# Editing a nanobody against a DNA-binding protein

Let us begin with an alanine. It sat on a helix of our target, a DNA-binding protein, and small as it was, all three of the nanobody's binding loops, the CDRs, converged on it. Every structure and binding effect here was computed, and would need experiments to confirm it.

The target: MRPKITISIPEPYLPLDEYCRRTGTKMGTARRLIEYGKLPIKPKGDQKKGLVEVNMVALTIRALSGYEVSLEA

The starting nanobody: QLQLVESGGGLVQPGGSLRLSCEASGFTNGPLFMGWYRQAPGKQRELVAFILDFGGTGYADSVKGRFTISRDNAKNTVYLQMNSLRPEDTAIYYCAARSLTTSGGDLYWGKGTPVTVSS

Backbone model:
Amino acid sequence: MRPKITISIPEPYLPLDEYCRRTGTKMGTARRLIEYGKLPIKPKGDQKKGLVEVNMVALTIRALSGYEVSLEA
Amino acid sequence: QLQLVESGGGLVQPGGSLRLSCEASGFTNGPLFMGWYRQAPGKQRELVAFILDFGGTGYADSVKGRFTISRDNAKNTVYLQMNSLRPEDTAIYYCAARSLTTSGGDLYWGKGTPVTVSS
Repeated sequence: MRPKITISIPEPYLPLDEYCRRTGTKMGTARRLIEYGKLPIKPKGDQKKGLVEVNMVALTIRALSGYEVSLEA
Repeated sequence: QLQLVESGGGLVQPGGSLRLSCEASGFTNGPLFMGWYRQAPGKQRELVAFILDFGGTGYADSVKGRFTISRDNAKNTVYLQMNSLRPEDTAIYYCAARSLTTSGGDLYWGKGTPVTVSS
């Protein structure tokens, strides 16, 4: 049984420019990661036109692989 | 080559403080996850604290309020400030990291830095 982790994700989706600012990732690098499927983003059907948003929930789950992750409301 | 180098361990009296550092190199995009684990003799390696590249943190209950994790994404370095140290904190402390670009999402491990808390 995997150890459980409870974590809060205050922003389930984060605009790409803000993600880059917080992580120190260059925009060109982030766009390449999206292109190669390495940086998860909000599904196209749910996105505002022209806005790219990073899926922070998917990132957190990937980051904590090997733990059973519970999200705190 | 991916490499994690820990430093800052040592011998300290109970109630004292230490600051561990872990510098990551060879990660093209910086690690998504950086964390500290510890292993005392005869015990399993346990997660102490972690920090994500976008700022999320977590702590083991046994260290909450005494230990603080932080990171400098420009240097790909994570720090563990350990205050109010107790003899039960004695262990080898290992840095661990995980990247978006690594297949399978495996943890990479440093060689460890020993911490002894003793009267």

Numbering runs sequentially along each chain, without an antibody scheme. That alanine was target Ala63, and with Met56, Leu59, Leu64 and the strand residues Ile5 and Ile7 it formed a largely hydrophobic surface. Each mutant was made from, and compared with, the best design so far, which we will call the parent. Edited residues always belong to the binder.

## p.Leu100Gln

Leu100, in CDR3, rested against target Leu59, and here it became glutamine. The prediction classed this edit as affinity-reducing, so the parent stayed. The mutant could not be placed reliably on the target, but a polar amide may have been a poor partner for a leucine.

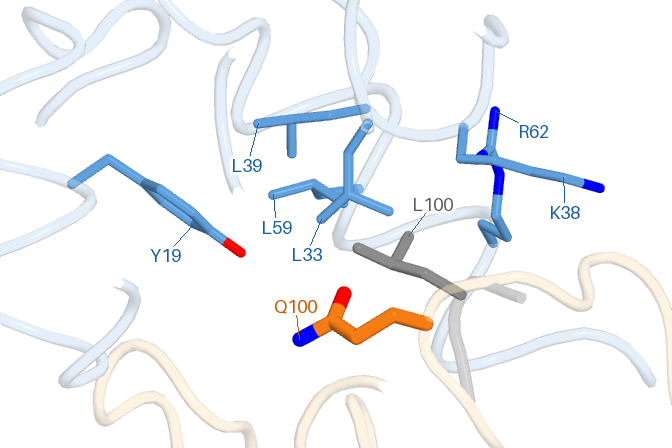
The p.Leu100Gln edit overlaid on the parent's pose, with the old side chain gray, the new one orange, and target residues including Leu33 and Leu59 blue. Dashes in these pictures mark polar contacts in a single prediction; the description keeps to bonds found in a majority of the models.

## p.Gly58Asn

Gly58, in CDR2, had no lasting contact with the target. When it came to asparagine here, predicted binding got better, and this mutant became the parent. Asn58 only grazed target Ile5 and Thr6. In later parents it hydrogen-bonded to the Thr6 backbone, suggesting that an amide suited this strand.

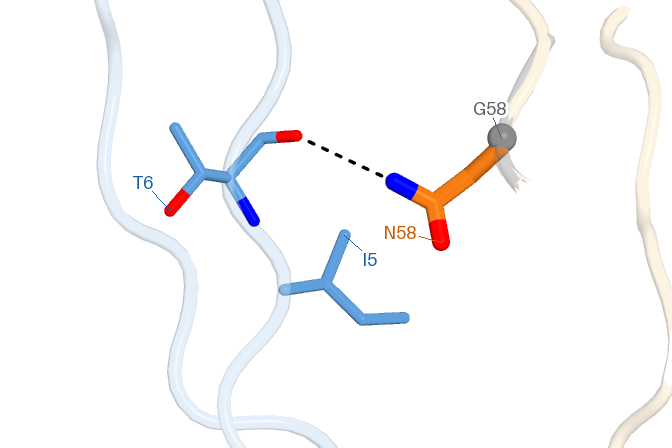
The p.Gly58Asn edit beside target Ile5 and Thr6.

## p.Gly30Leu

Gly30, in CDR1, also lacked a steady partner. The sequence containing p.Gly30Leu was predicted to bind about as tightly as the parent, and was set aside. Leu30 leaned on target Thr23, and binder Asp53 gained packing and a hydrogen bond with target Tyr19. Notice that the added contacts brought no clear benefit.

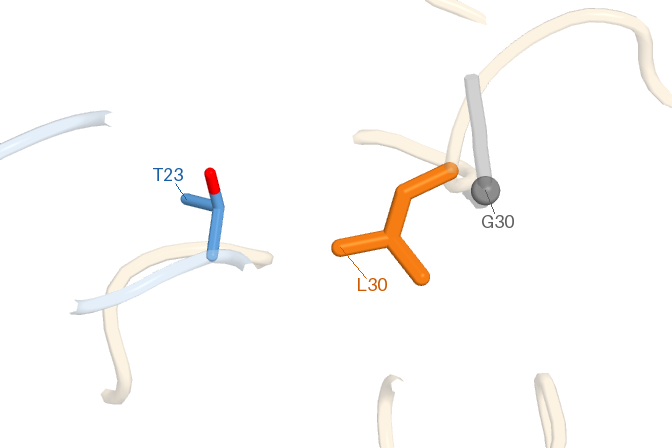
The p.Gly30Leu edit beside target Thr23.

## p.Asp53Asn + p.Thr101Leu

Asp53, in CDR2, lay against target Thr23, while Thr101, in CDR3, brushed target Leu33 and Lys38. Together, these edits strengthened modelled binding, and both were carried forward. Asn53 stayed on Thr23 and Leu101 settled against Lys38, although binder Leu100 left target Leu39. Removing a charge or covering the lysine's hydrocarbon stem could have helped; we cannot separate the two.

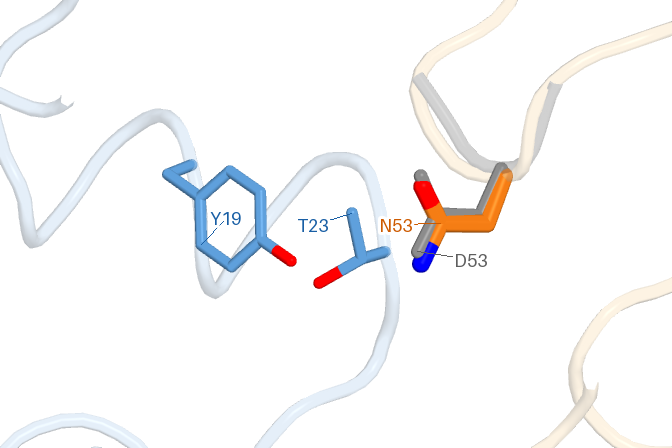
The p.Asp53Asn edit with target Tyr19 and Thr23.

## p.Leu52Phe

Leu52, in CDR2, sat against our alanine, target Ala63. Under p.Leu52Phe, computed affinity moved sharply downward, and the leucine stayed. No dependable pose emerged. Since both side chains are hydrophobic, the likely trouble was shape: a rigid ring may not have fitted where leucine did.

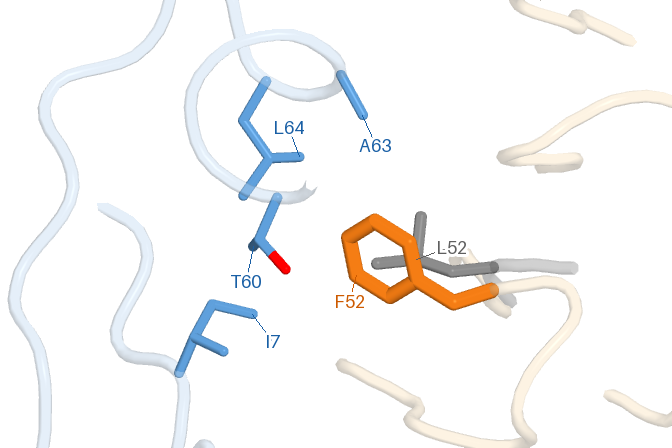
The p.Leu52Phe edit among target Ile7, Thr60, Ala63 and Leu64.

## p.Leu32Ile + p.Ser103Asp

Leu32, in CDR1, touched target Leu59 and Ala63, whereas Ser103, in CDR3, had no regular partner. The pair was predicted to be roughly affinity-neutral and was not kept. Ile32 preserved the leucine's contacts, and Asp103 formed a salt bridge with target Lys38. Binder Phe54 gained target Thr60, while binder Leu52 lost Ala63. Perhaps gains and losses cancelled.

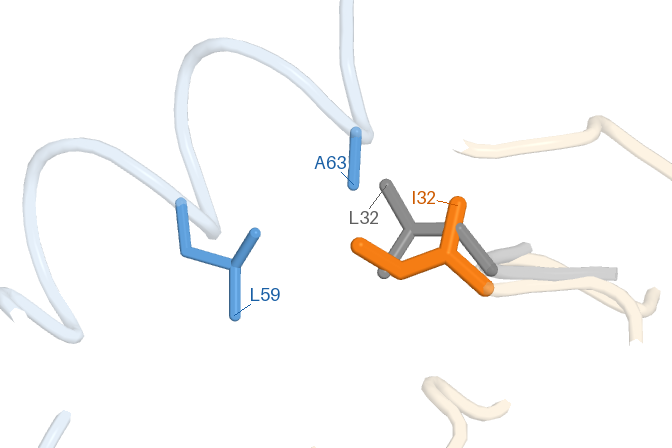
The p.Leu32Ile edit with target Leu59 and Ala63.

## p.Phe54Gln

Phe54, in CDR2, lay across target Met56 and Leu59. Now, with glutamine there, predicted binding got much worse, and the parent stood. Gln54 held Met56 but not Leu59. Binder Leu52 lost target Ala63 and binder Asn58 lost its bond to target Thr6, though binder Leu100 regained target Leu39. The ring probably covered this hydrophobic patch and steadied its loop.

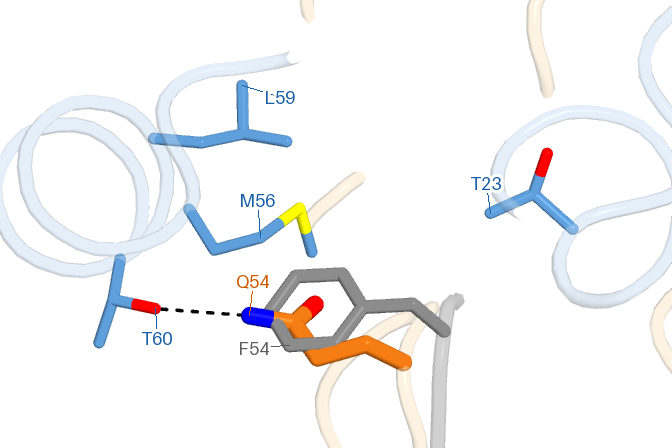
The p.Phe54Gln edit with target Thr23, Met56, Leu59 and Thr60.

## p.Phe50Lys

Phe50, in CDR2, nestled among target Ile5, Ile7 and Leu64, where strand met helix. The sequence with lysine here was predicted to bind far more loosely and was dropped. Its placement was uncertain, but burying a charge among those hydrocarbon side chains would plausibly be costly.

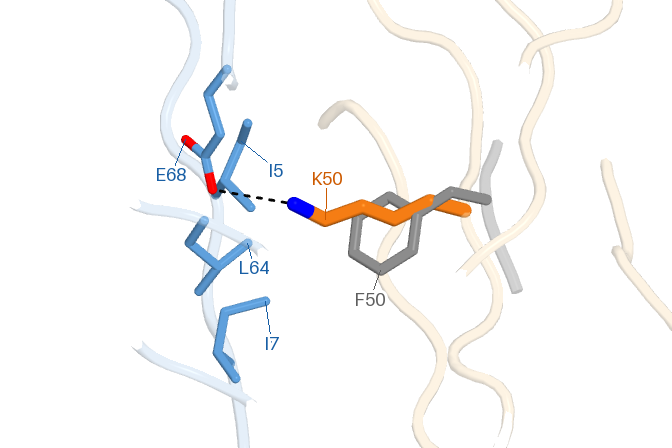
The p.Phe50Lys edit with target Ile5, Ile7, Leu64 and Glu68.

## p.Arg98Trp

Arg98, in CDR3, pressed against target Ala63 and Ser65 and hydrogen-bonded to their backbones. Tryptophan in its place greatly weakened computed binding, so arginine remained. There was no trustworthy pose to inspect. Arginine can offer hydrogen bonds to neighbouring carbonyls from a flexible arm, an arrangement that a bulky indole presumably could not reproduce.

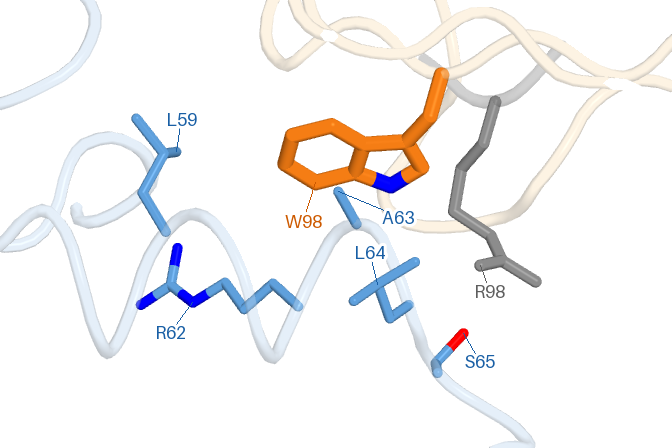
The p.Arg98Trp edit with target residues including Arg62, Ala63 and Ser65.

## p.Asn58Tyr + p.Ser103Lys

Asn58 hydrogen-bonded to the backbone of target Thr6, while Ser103 remained unengaged. Under these edits, predicted affinity moved downward, and neither was kept. Tyr58 traded the hydrogen bond for packing against target Ile5, and Lys103 found no stable partner. Binder Phe54 gained target Thr60, and binder Arg98 lost its packing against target Ser65. The missing hydrogen bond was a plausible cause, though the lysine may have contributed.

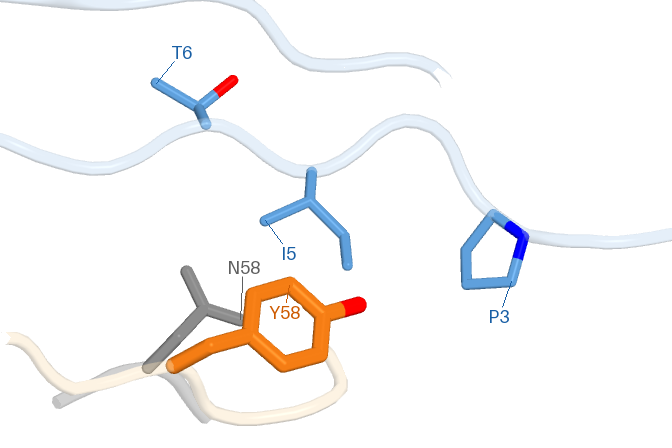
The p.Asn58Tyr edit beside target Pro3, Ile5 and Thr6.

## p.Leu100Asn

In this parent, Leu100 only skimmed target Tyr19, Leu33, Lys38, Leu39 and Leu59. Asparagine was predicted to be strongly affinity-reducing, and the parent was retained. Asn100 just reached target Arg62, while binder Phe54 picked up target Thr60. Taken with the earlier glutamine, this suggested that a mostly hydrophobic neighbourhood favored a nonpolar occupant, even when each contact looked light.

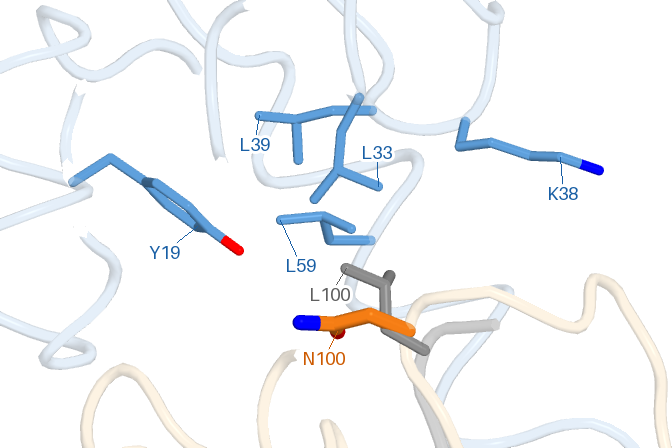
The p.Leu100Asn edit among target Tyr19, Leu33, Lys38, Leu39 and Leu59.

## p.Asn29Met + p.Phe54Asn

Asn29, in CDR1, lightly touched target Thr25, Thr29 and Leu33, and Phe54 covered target Met56 and Leu59. When it came to this pair, modelled binding got much worse, and both edits were discarded. No reliable pose was found. Losing the ring would fit what we saw with glutamine at 54, but the methionine was never tested alone.

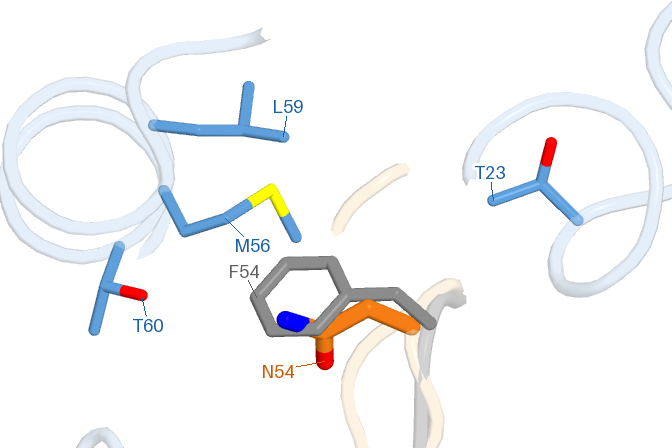
The p.Phe54Asn edit overlaid on the parent's pose, with target Thr23, Met56, Leu59 and Thr60.

## p.Gly56Leu

The binder's Gly56, in CDR2, made no persistent target contact. The sequence containing p.Gly56Leu was predicted to bind far more tightly, and it became the parent. Leu56 merely brushed target Ile7, Ser8 and Thr60. Binder Leu52 gained Thr60, while binder Phe50 lost Ile7 and framework Asn73 lost a hydrogen bond to the backbone of target Arg22. These contacts hardly explained so large a gain; leucine may have filled a gap or restrained the loop.

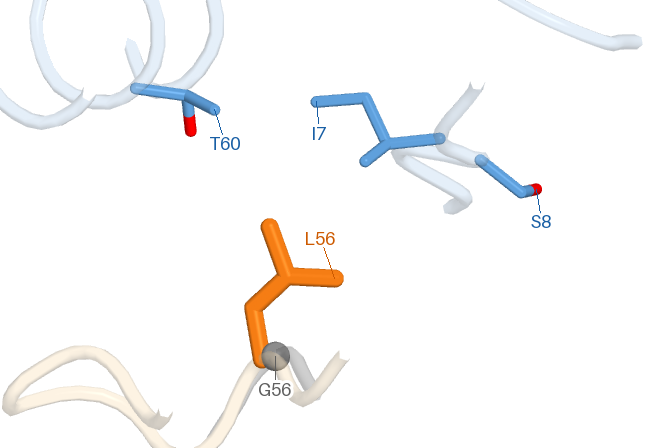
The p.Gly56Leu edit beside target Ile7, Ser8 and Thr60.

## p.Leu101Arg

Leu101 lay against target Lys38 and hydrogen-bonded to it through its own backbone. Arginine here left predicted binding essentially as it was, and the parent stayed. The backbone of Arg101 bonded to target Arg62 instead, while binder Leu100 and Thr102 took up Lys38, with Thr102 also reaching target Gly37. The loop seemed able to compensate by redistributing its contacts.

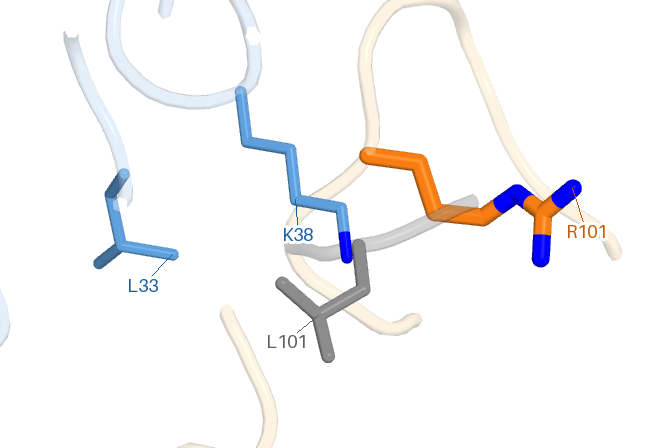
The p.Leu101Arg edit with target Leu33 and Lys38.

## p.Phe33Val + p.Leu100Glu

The binder's Phe33, in CDR1, covered target Ala63 and Leu64, and Leu100 now rested on target Leu33. Under this pair, computed affinity fell steeply, and neither edit survived. Val33 only grazed Ala63, while Glu100 formed a salt bridge with target Lys38. Binder Arg98 exchanged packing for another hydrogen bond at target Ser65, binder Asn58 shifted from target Thr6 to Ile5, and binder Leu101 lost its backbone bond to Lys38. The salt bridge apparently could not repay lost hydrophobic contact at one or both positions.

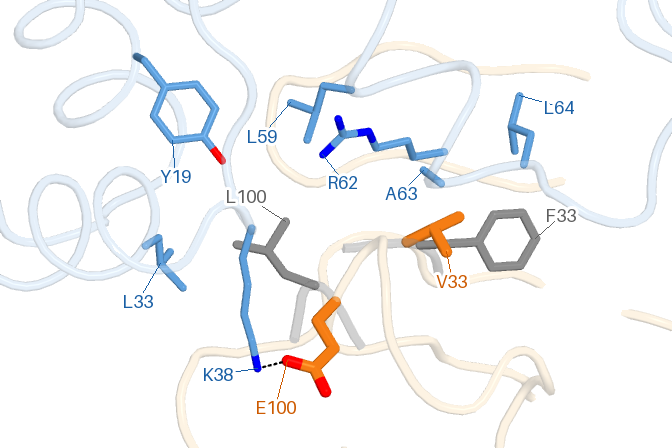
The p.Phe33Val + p.Leu100Glu edits with target residues including Leu33, Lys38, Ala63 and Leu64.

## p.Asn53Arg + p.Phe54Asp

Asn53 touched target Thr23 and hydrogen-bonded to target Tyr19, while Phe54 still spanned target Met56 and Leu59. The prediction marked these edits as affinity-reducing, so the parent remained. Arg53 kept only Thr23, Asp54 kept only Met56, and binder Asn58 lost its bond to target Thr6. Removing the ring was again a likely cause, though the contacts did not explain why this loss was milder than with glutamine.

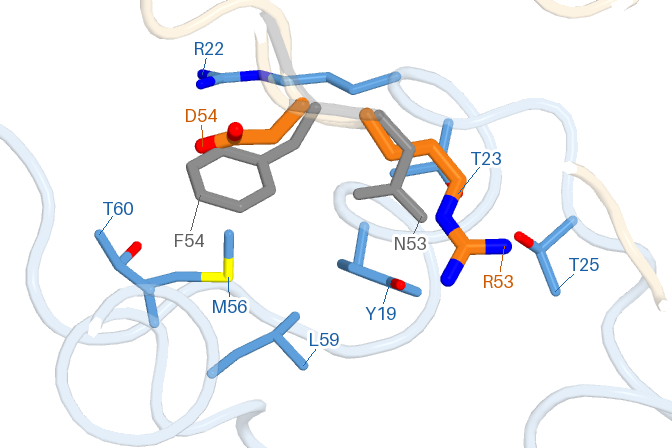
The p.Asn53Arg + p.Phe54Asp edits with target residues including Tyr19, Thr23, Met56 and Leu59.

## p.Asp53Asn + p.Gly56Leu + p.Gly58Asn + p.Thr101Leu

These edits together defined the best design. It was predicted to bind far better than the start, and its interface was modelled with confidence.

Its sequence: QLQLVESGGGLVQPGGSLRLSCEASGFTNGPLFMGWYRQAPGKQRELVAFILNFGLTNYADSVKGRFTISRDNAKNTVYLQMNSLRPEDTAIYYCAARSLLTSGGDLYWGKGTPVTVSS

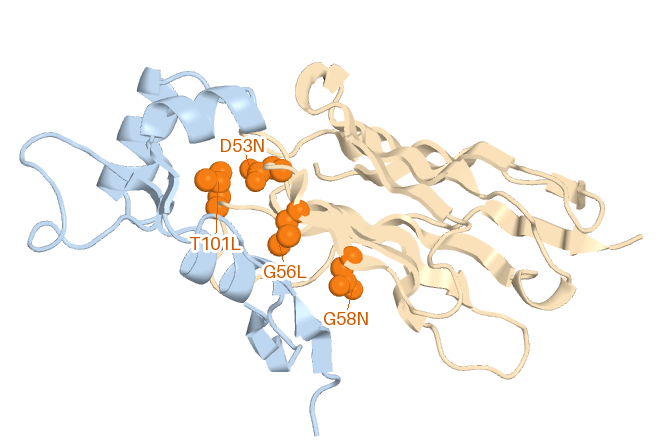
The whole final complex, with the target pale blue, the binder pale orange, and side chains that differ from the start as orange spheres.

So what did this target want? The predictions favored hydrophobic cover around target Ala63: aromatic rings at binder positions 50 and 54, leucine at 52 and 100, and probably phenylalanine at 33, which was only edited in a pair. They also favored hydrogen bonds to the target's backbone, from binder Arg98 and Asn58. Framework Tyr37 and Leu47 met target Tyr67, and framework Asn73 met target Thr23, but these went untested.

The predicted gains came around that core, from leucine at binder position 56, asparagine at 58, and Asn53 together with Leu101. Binder positions 30, 32, 101 and 103 tolerated some change. The predictions argued against polar or charged side chains at 50, 54 and 100, against bulky rings at 52 and 98, and against counting on a new salt bridge to target Lys38 to improve a design.